Mutational analysis of a nanobody against a DUF4440 domain-containing protein

The target is a DUF4440 domain-containing protein from Panagrolaimus.

Target sequence: MKYFVAKDAKGLTSLYHPDAVLIHQGKWCVYGTDEILKKNEEIVNMTWDFDLEEVSTEGTGDGKFVIHKSNFTGKSDPNKKGWFAQIYMKGDDGKFLIVHDIFNM

Starting nanobody, numbered sequentially along the chain: QVQLQESGGGLVQAGGSLRLSCAASGRIPSIDAMGWYRQAPGKERELVATIDFDGDPNYADSVRGRFTIARDNAKNTVYLQMNSLNPEDTAVYYCNAEIQFGFRGSTYDYWGQGTQVTVSS

Computed backbone of the complex, before any changes:
């Protein structure tokens, strides 16, 4: 499984639905793409050196939602590890956008 | 969980045609890009063609004008129509799918097991 770094904060934020929530479990939660963009501006300035392991990717029977779960581990600091879980919702154009994104680190 | 299954390879005479198919299975979100790569004996794997979600293709120079890539987003399937084949097209052809899951901009690459294409002179 290969891992690639996002180009910029606007590009990363474009993956989110306008009504999405982004949650750092136990730390903070932000709603909507304006607040998510602010968080993503912080993220693109960070070190991105993580290995990812897909845990599961499962869709609902109606094809409208997908739940993706992965683990991550820092390449340069193996004590930096955690997980994330994302719910994608299918839009009218057939593209999926993140409506719920939670991670722990 | 995502599995890619290629089909359509085989043996063909020079000047002939083949059509490859690759279906991505599993309950997955939109696939950002799908494509075909090939590896001939003693060579590195090389790009043949890619196509993004909106249907915009990109081709290696060596196949431009002879090969056509298309995708069916409803079936998560990519096709490669190969015309005017020559012996230099002989290779194992691998299907690729890129899915962006959004964690810090990460893109996951998925690969098929490959299908052999052999073009005899």
């Amino acid at each position: 499984m290969k891992y690639f770094v996002a180009k910029d904060a606007k590009g990363l934020t474009s993956l989110y639905h306008p009504d999405a929530v982004l949650i750092h479990q136990g730390k903070w939660c932000v709603y909507g793409t304006d607040e998510i963009l602010k968080k993503n501006e912080e993220i693109v300035n960070m070190t991105w050196d993580f290995d990812l392991e897909e845990v599961s990717t499962e869709g609902t029977g109606d094809g409208k939602f997908v739940i993706h779960k992965s683990n991550f581990t820092g390449k340069s600091d193996p004590n930096k590890k955690g997980w994330f879980a994302q719910i994608y919702m299918k839009g009218d154009d057939g593209k999926f956008l993140i409506v719920h994104d939670i991670f722990n680190m | 969980q995502v599995q890619l299954q290629e089909s359509g390879g085989g043996l063909v005479q020079a000047g002939g045609s083949l059509r490859l198919s690759c279906a991505a299975s599993g309950r997955i979100p939109s696939i950002d890009a799908m494509g075909w790569y090939r590896q001939a004996p003693g060579k590195e794997r090389e790009l043949v063609a890619t196509i993004d979600f909106d249907g915009d293709p990109n081709y290696a120079d060596s196949v431009r004008g002879r090969f056509t890539i298309a995708r069916d987003n409803a079936k998560n399937t990519v096709y490669l129509q190969m015309n005017s084949l020559n012996p230099e097209d002989t290779a194992v052809y691998y299907c690729n799918a890129e899915i962006q899951f959004g964690f810090r901009g990460s893109t996951y690459d998925y690969w098929g097991q490959g299908t052999q294409v052999t073009v005899s002179s």

All structures and binding outcomes here are computed predictions, and none rests on an experiment.

The first design makes R27K and P29E in CDR1, where Arg27 rests against target Gly59 and Pro29 against target Val66, Tyr88 and Phe96. The pair greatly weakens predicted affinity, and the starting sequence remains the template. No reliable binding pose emerges. A carboxylate probably suits the proline's hydrophobic patch poorly, although the two mutations are not separated.

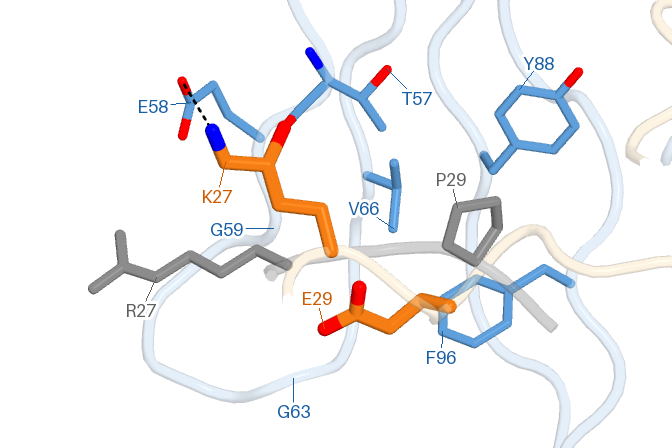
R27K and P29E near target Gly59, Val66, Tyr88 and Phe96, with old side chains gray, new ones orange and target residues blue. Only one of the repeated predictions is pictured each time, with dashes for its possible hydrogen bonds; some don't hold up in repeat predictions, and the text doesn't count them.

The second design makes F101Y, R104M, Y108K and D109W in CDR3. Phe101 contacts target Thr57, His68 and Tyr88, and Arg104 meets target Ile43 and Trp48. Tyr108 lies against target Met1, Leu52, Glu54 and His68 and hydrogen-bonds to Ser70, while Asp109 grazes target Met1 and Lys2. According to the structural model, the set increases binding, and it becomes the template. In a shifted pose, Tyr101 contacts target Leu52, His68 and Phe84, and its backbone bonds to Gln86. Met104 sits among target Trp48, Phe72, Phe103 and Met105, Trp109 covers target Met1, and Lys108 touches little. Methionine plausibly suits its nonpolar surroundings better than arginine.

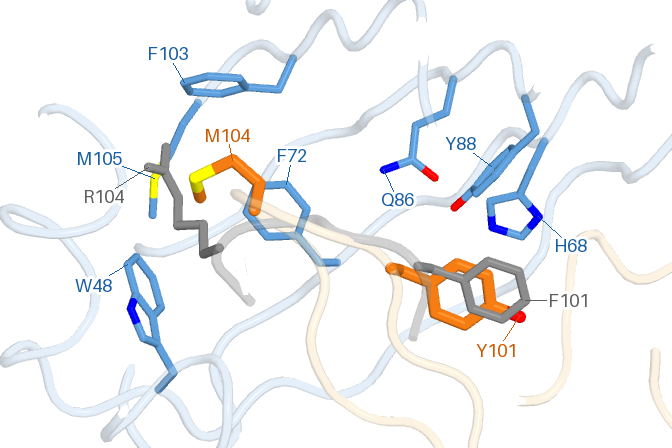
R104M and F101Y near target Trp48, His68, Phe72 and Gln86, with the old binder laid onto the new pose.

The third design combines P29L, S106H, T107L and K108R. Pro29 contacts target Tyr88, whereas the three CDR3 residues only skim target Lys2, Val5 and Leu52 between them. When these are tried, modelled binding drops steeply, and the template stands. The binder cannot be placed with confidence, so no contacts explain the loss.

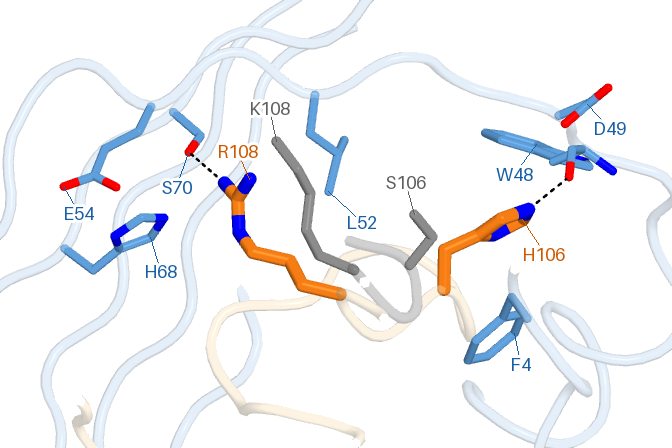
S106H and K108R with target Phe4, Trp48, Leu52 and Glu54.

The fourth design carries G102F and M104Y. Gly102 lies just within reach of target Leu12, Leu15, Tyr16, Gln86 and Ile98, and Met104 occupies the hydrophobic cluster around target Trp48. With both mutations present, predicted binding appears greatly diminished, and neither is kept. There is no dependable pose, possibly because two added rings overcrowd the tip of CDR3.

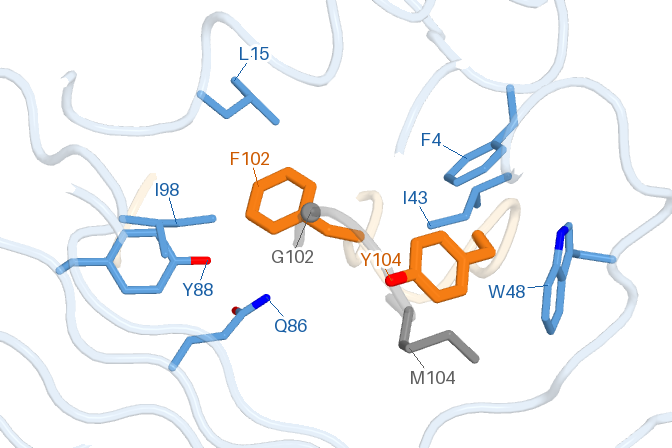
G102F and M104Y with target Leu15, Ile43, Trp48 and Ile98.

The fifth design makes P29V, D32A, Y101D and S106T. Pro29 meets target Tyr88, Asp32 has no stable partner, Tyr101 engages target Leu52, His68, Phe84 and Gln86, and Ser106 brushes target Val5 and Leu52. The combination sharply weakens predicted affinity and is discarded. No credible complex forms in the model. Exchanging an aromatic ring for a charge at position 101 is a likely cost, but Pro29 is also lost again.

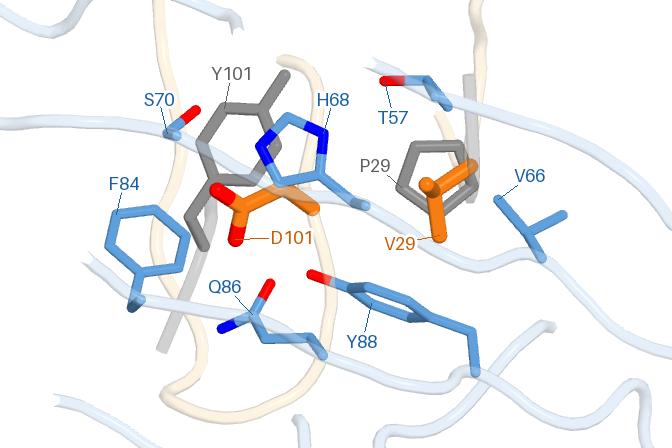
Y101D and P29V near target His68, Phe84 and Tyr88, with the variant laid onto the earlier design's pose.

The sixth design introduces R27K, S30Y, G102V and W109Y. Arg27 contacts target Thr57, Ser30 grazes target Lys95 and Phe96, Gly102 lies near target Leu15, and Trp109 covers target Met1. The structural model indicates decreased binding, so the template is unchanged. Lys27 gains a salt bridge to target Glu58, and Tyr30 presses on target Lys95 and Phe96, but Tyr109 makes only faint contact. As the pose shifts, Val102 takes over the backbone bond to target Gln86 from Tyr101, which also loses target Phe84. Disturbing CDR3 may outweigh the CDR1 gains.

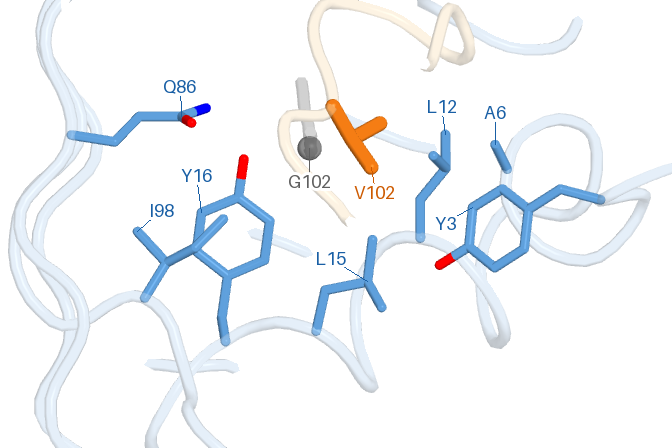
G102V with target Leu12, Leu15, Tyr16 and Gln86.

The seventh design makes S30T, F53D, F103N and G105M. Ser30 skims target Lys95 and Phe96, Phe53 in CDR2 leans on target Lys95, and Gly105 brushes target Val5 and Phe84. Binder Phe103 nestles among target Leu22, Trp28, Lys39, Asn40, Ile43 and Phe103, its backbone bonded to Tyr16. Binding drops heavily, per the model, and the set is rejected. The pose is unresolved, but removing the well-enclosed ring at position 103 is a plausible cause.

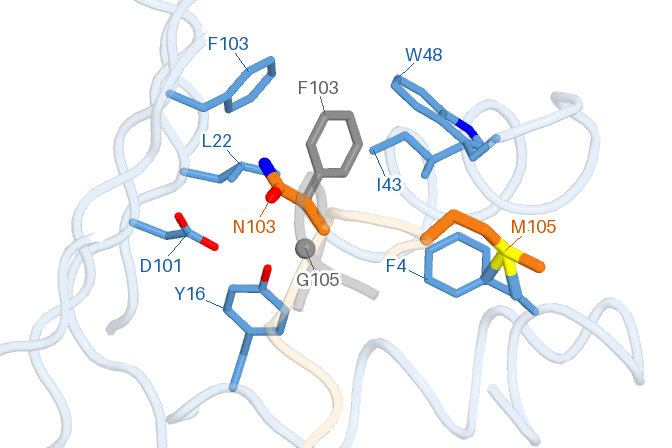
F103N and G105M with target Tyr16, Leu22, Ile43 and Phe103.

The eighth design combines R27E, D32Q, S106L and T107G. Arg27 contacts target Thr57, Asp32 lacks a partner, Ser106 grazes target Val5 and Leu52, and Thr107 grazes target Lys2. In their presence, predicted binding appears enhanced, and all four mutations enter the template. The pose moves, with Glu27 bonding to the backbone of target Gly59, Gln32 reaching target Leu15, and Leu106 settling on target Phe50 and Leu52. Gly105, Gly107 and Trp109 now form backbone hydrogen bonds with target Ala6, Phe4 and Lys2, respectively. This alternating pattern suggests strand-like pairing with the target's N-terminus, which may underlie the gain.

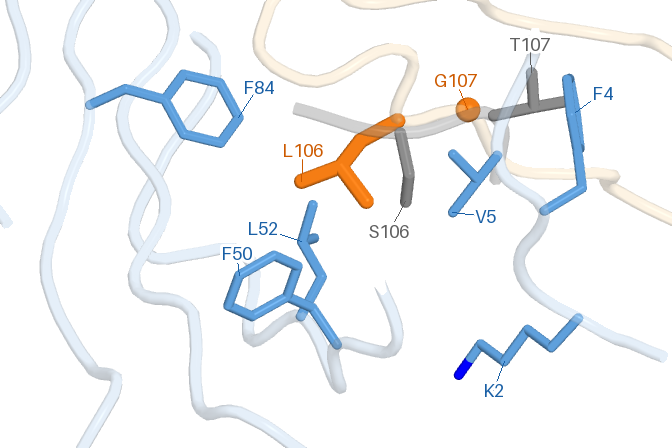
S106L and T107G with target Lys2, Phe4, Phe50 and Leu52.

The ninth design makes Q32G, F53Y, G105I and W109L. Gln32 contacts target Leu15 and Phe53 target Lys95. Gly105 and Trp109 flank the backbone pairing, with the tryptophan also covering target Met1 and Phe4. These mutations weaken predicted affinity and are not retained. Tyr53 preserves its contact, but the pose shifts and the other three positions disengage. Loss of the pairing at both ends probably contributes.

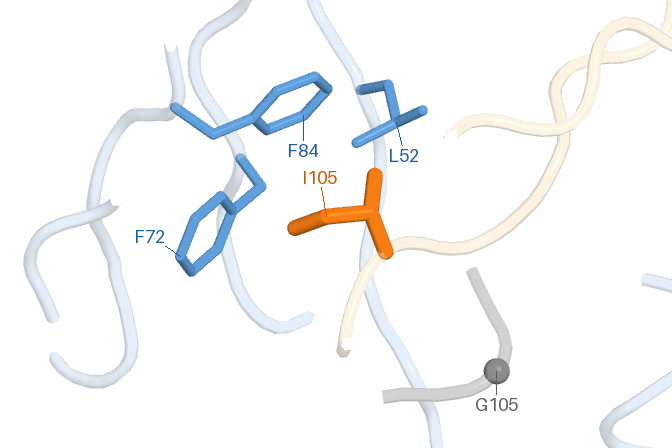
G105I near target Leu52, Phe72 and Phe84, with the old binder laid onto the new pose.

The tenth design carries S30L, F53T, L106T and W109V. Ser30 brushes target Phe96, Phe53 meets target Lys95, Leu106 contacts target Phe50 and Leu52, and Trp109 holds the target's N-terminus. According to the model, binding is essentially unaffected, and the template stays. Val109 disengages, Thr53 barely reaches its partner, and Thr106 keeps only target Leu52. New contacts may compensate, as Leu30 meets target Val66 and Tyr88 and binder Asp54 forms a salt bridge with target Lys95.

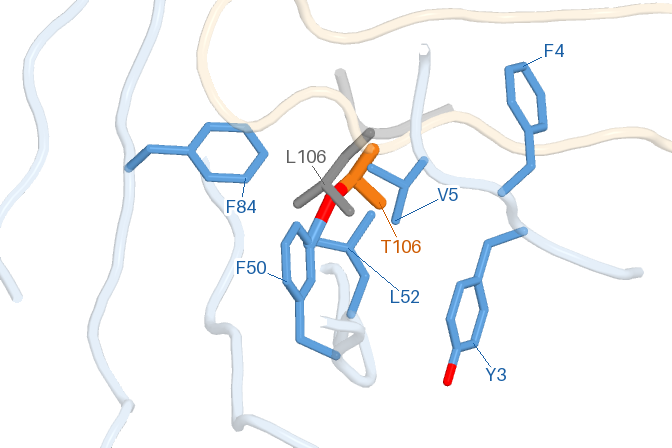
L106T with target Val5, Phe50 and Leu52.

The eleventh design pairs I28Y with K108E. Ile28 skims target Val66 and Phe96, while Lys108 lies against target Lys2 and Tyr3, bringing two positive charges together. When the pair is tried, modelled binding rises, and this design becomes the template. Tyr28 remains peripheral, Glu108 keeps both neighbors, and the backbone of binder Gln1 bonds to target Glu54. Relief of charge repulsion is the likeliest explanation, although K108E is not tested alone.

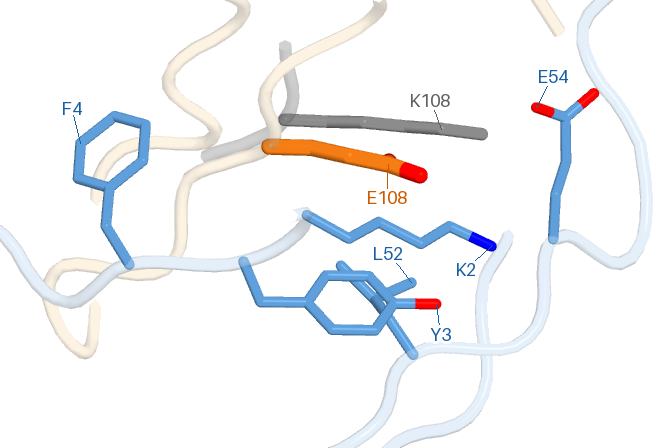
K108E with target Lys2, Tyr3 and Phe4.

The twelfth design makes Y28R, P29K, I99R and Y110Q. Tyr28 grazes target Thr57 and Val66, Pro29 contacts target Tyr88, Ile99 brushes target Phe4, and Tyr110 has no consistent partner. With these changes, computed binding appears much diminished, and none is kept. Lys29 lies among target Thr57, His68, Tyr88 and Phe96, the other new residues touch little or nothing, and binder Gln100 loses target Phe4. The proline's rigidity may matter more than the lysine's broader contact.

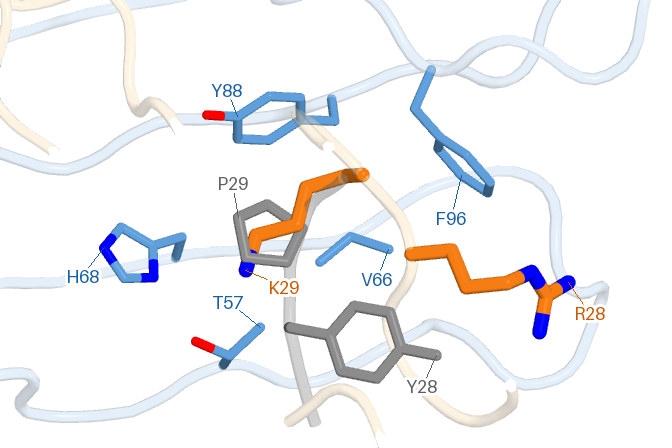
P29K and Y28R with target Thr57, His68, Tyr88 and Phe96.

The thirteenth design alters CDR2 with F53A and D54E. Phe53 rests on target Gly94 and Lys95, and Asp54 forms a salt bridge with that lysine. The pair greatly weakens predicted affinity and is dropped. Glu54 keeps the bridge, Ala53 scarcely reaches the lysine, and binder Trp109 loses target Met1. These modest changes do not fully explain the result, especially as the design containing F53T tolerates loss of the ring.

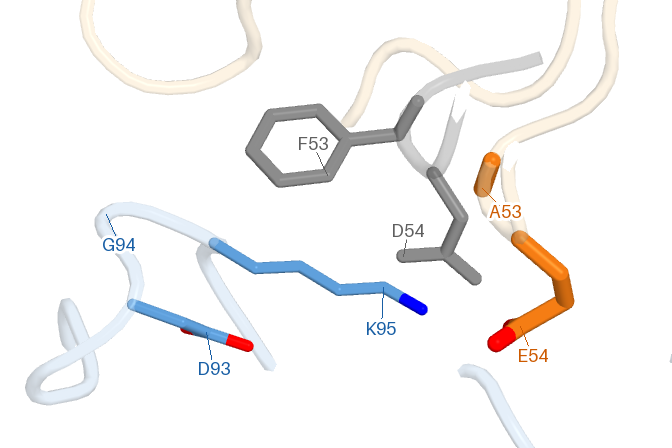
F53A and D54E with target Asp93, Gly94 and Lys95.

The fourteenth design introduces Q100K, G102A, G105D and L106R. Gln100 contacts target Phe4 and Leu15, Gly102 lies near target Leu15 and Tyr16, Gly105 bonds to target Ala6, and Leu106 meets target Phe50. The structural model shows a large decrease in binding, and the template stands. In a shifted pose, Lys100 loosens, Ala102 presses on target Leu15, Tyr16 and Ile98, and Asp105 trades its backbone bond for contact with target Val44. Arg106 bonds to the backbone of target Phe50 but approaches target Lys75. Added charges probably suit this largely hydrophobic surface poorly.

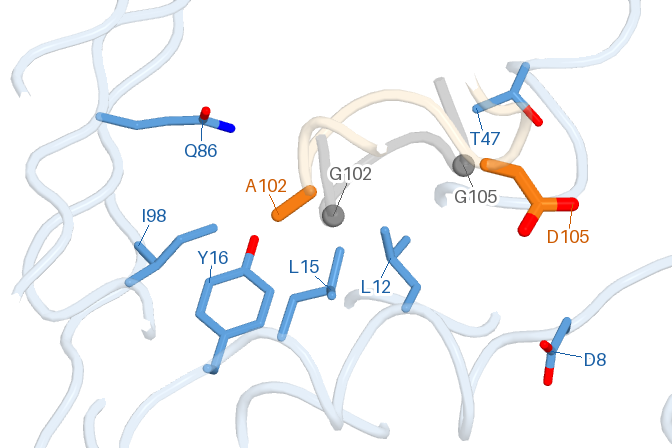
G102A and G105D with target Asp8, Leu15, Tyr16 and Ile98.

The fifteenth design combines D54E, M104W, L106W and G107Y. Asp54 pairs with target Lys95, Met104 contacts target Ile43, Trp48 and Met105, Leu106 meets target Phe50, and Gly107 bonds to target Phe4. Binding falls sharply, per the model, and the set is discarded. The salt bridge persists and Trp106 contacts target Phe50 and Leu52, but Trp104 misses target Trp48. Binder Tyr107, Glu98 and Gln100 all lose target Phe4, suggesting that the added bulk pries CDR3 from the N-terminal strand.

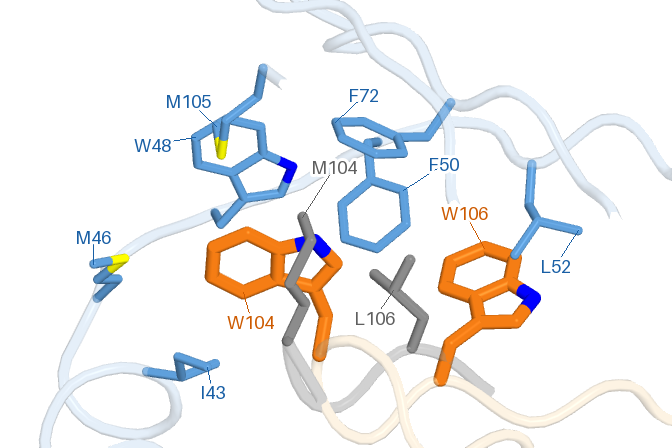
M104W and L106W with target Ile43, Trp48, Phe50 and Met105.

The sixteenth design makes Y28L and G105A. Tyr28 skims target Thr57 and Val66, and Gly105 bonds to the backbone of target Ala6. In their presence, predicted binding appears greatly diminished, and neither mutation is kept. Leu28 stays peripheral, while Ala105 contacts target Phe4 and Leu12 and bonds to Val5 instead. Binder Glu98 and Gln100 lose target Phe4, so even a methyl group may upset the pairing.

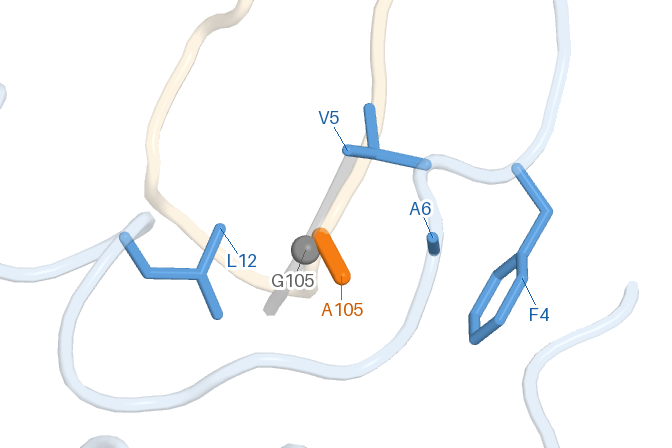
G105A with target Phe4, Val5, Ala6 and Leu12.

The best design overall is the eleventh, which is predicted to bind far better than the start, with a confidently modelled interface. It carries R27E, I28Y, D32Q, F101Y, R104M, S106L, T107G, Y108E and D109W.

Final sequence: QVQLQESGGGLVQAGGSLRLSCAASGEYPSIQAMGWYRQAPGKERELVATIDFDGDPNYADSVRGRFTIARDNAKNTVYLQMNSLNPEDTAVYYCNAEIQYGFMGLGEWYWGQGTQVTVSS

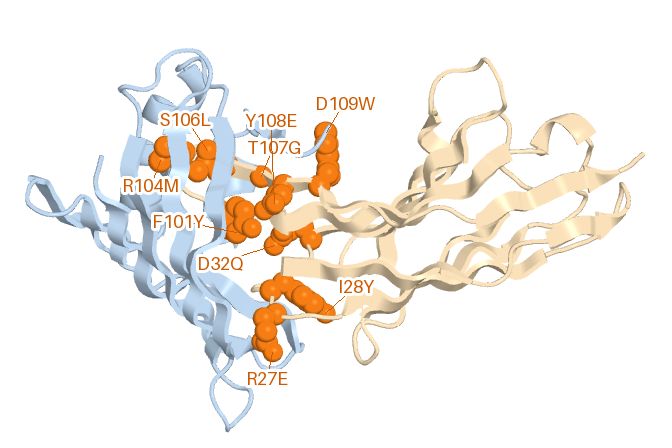
The final complex, with the target pale blue, the binder pale orange and side chains that differ from the start as orange spheres.

The predictions favor a binder whose CDR3 pairs with the target's N-terminal strand while covering the adjacent hydrophobic surface, although individual preferences are inferred from grouped mutations. The pairing is best served by glycine at 105 and 107, glutamate at 108 beside target Lys2, and tryptophan at 109 over target Met1 and Phe4. The hydrophobic surface favors aromatic rings at binder positions 101 and 103, methionine at 104 against target Trp48, and leucine at 106 against target Phe50. Support comes from Pro29 on target Tyr88, Gln32 and Gln100 on target Leu15, and Phe53 and Asp54 at target Lys95. Binder positions 53, 106 and 109 accept smaller residues in one design that gains contacts elsewhere. The predictions disfavor designs that replace binder Pro29, lengthen Asp54, add side chains to Gly102, Gly105 or Gly107, place large rings at 104, or put charges at 101 or 106.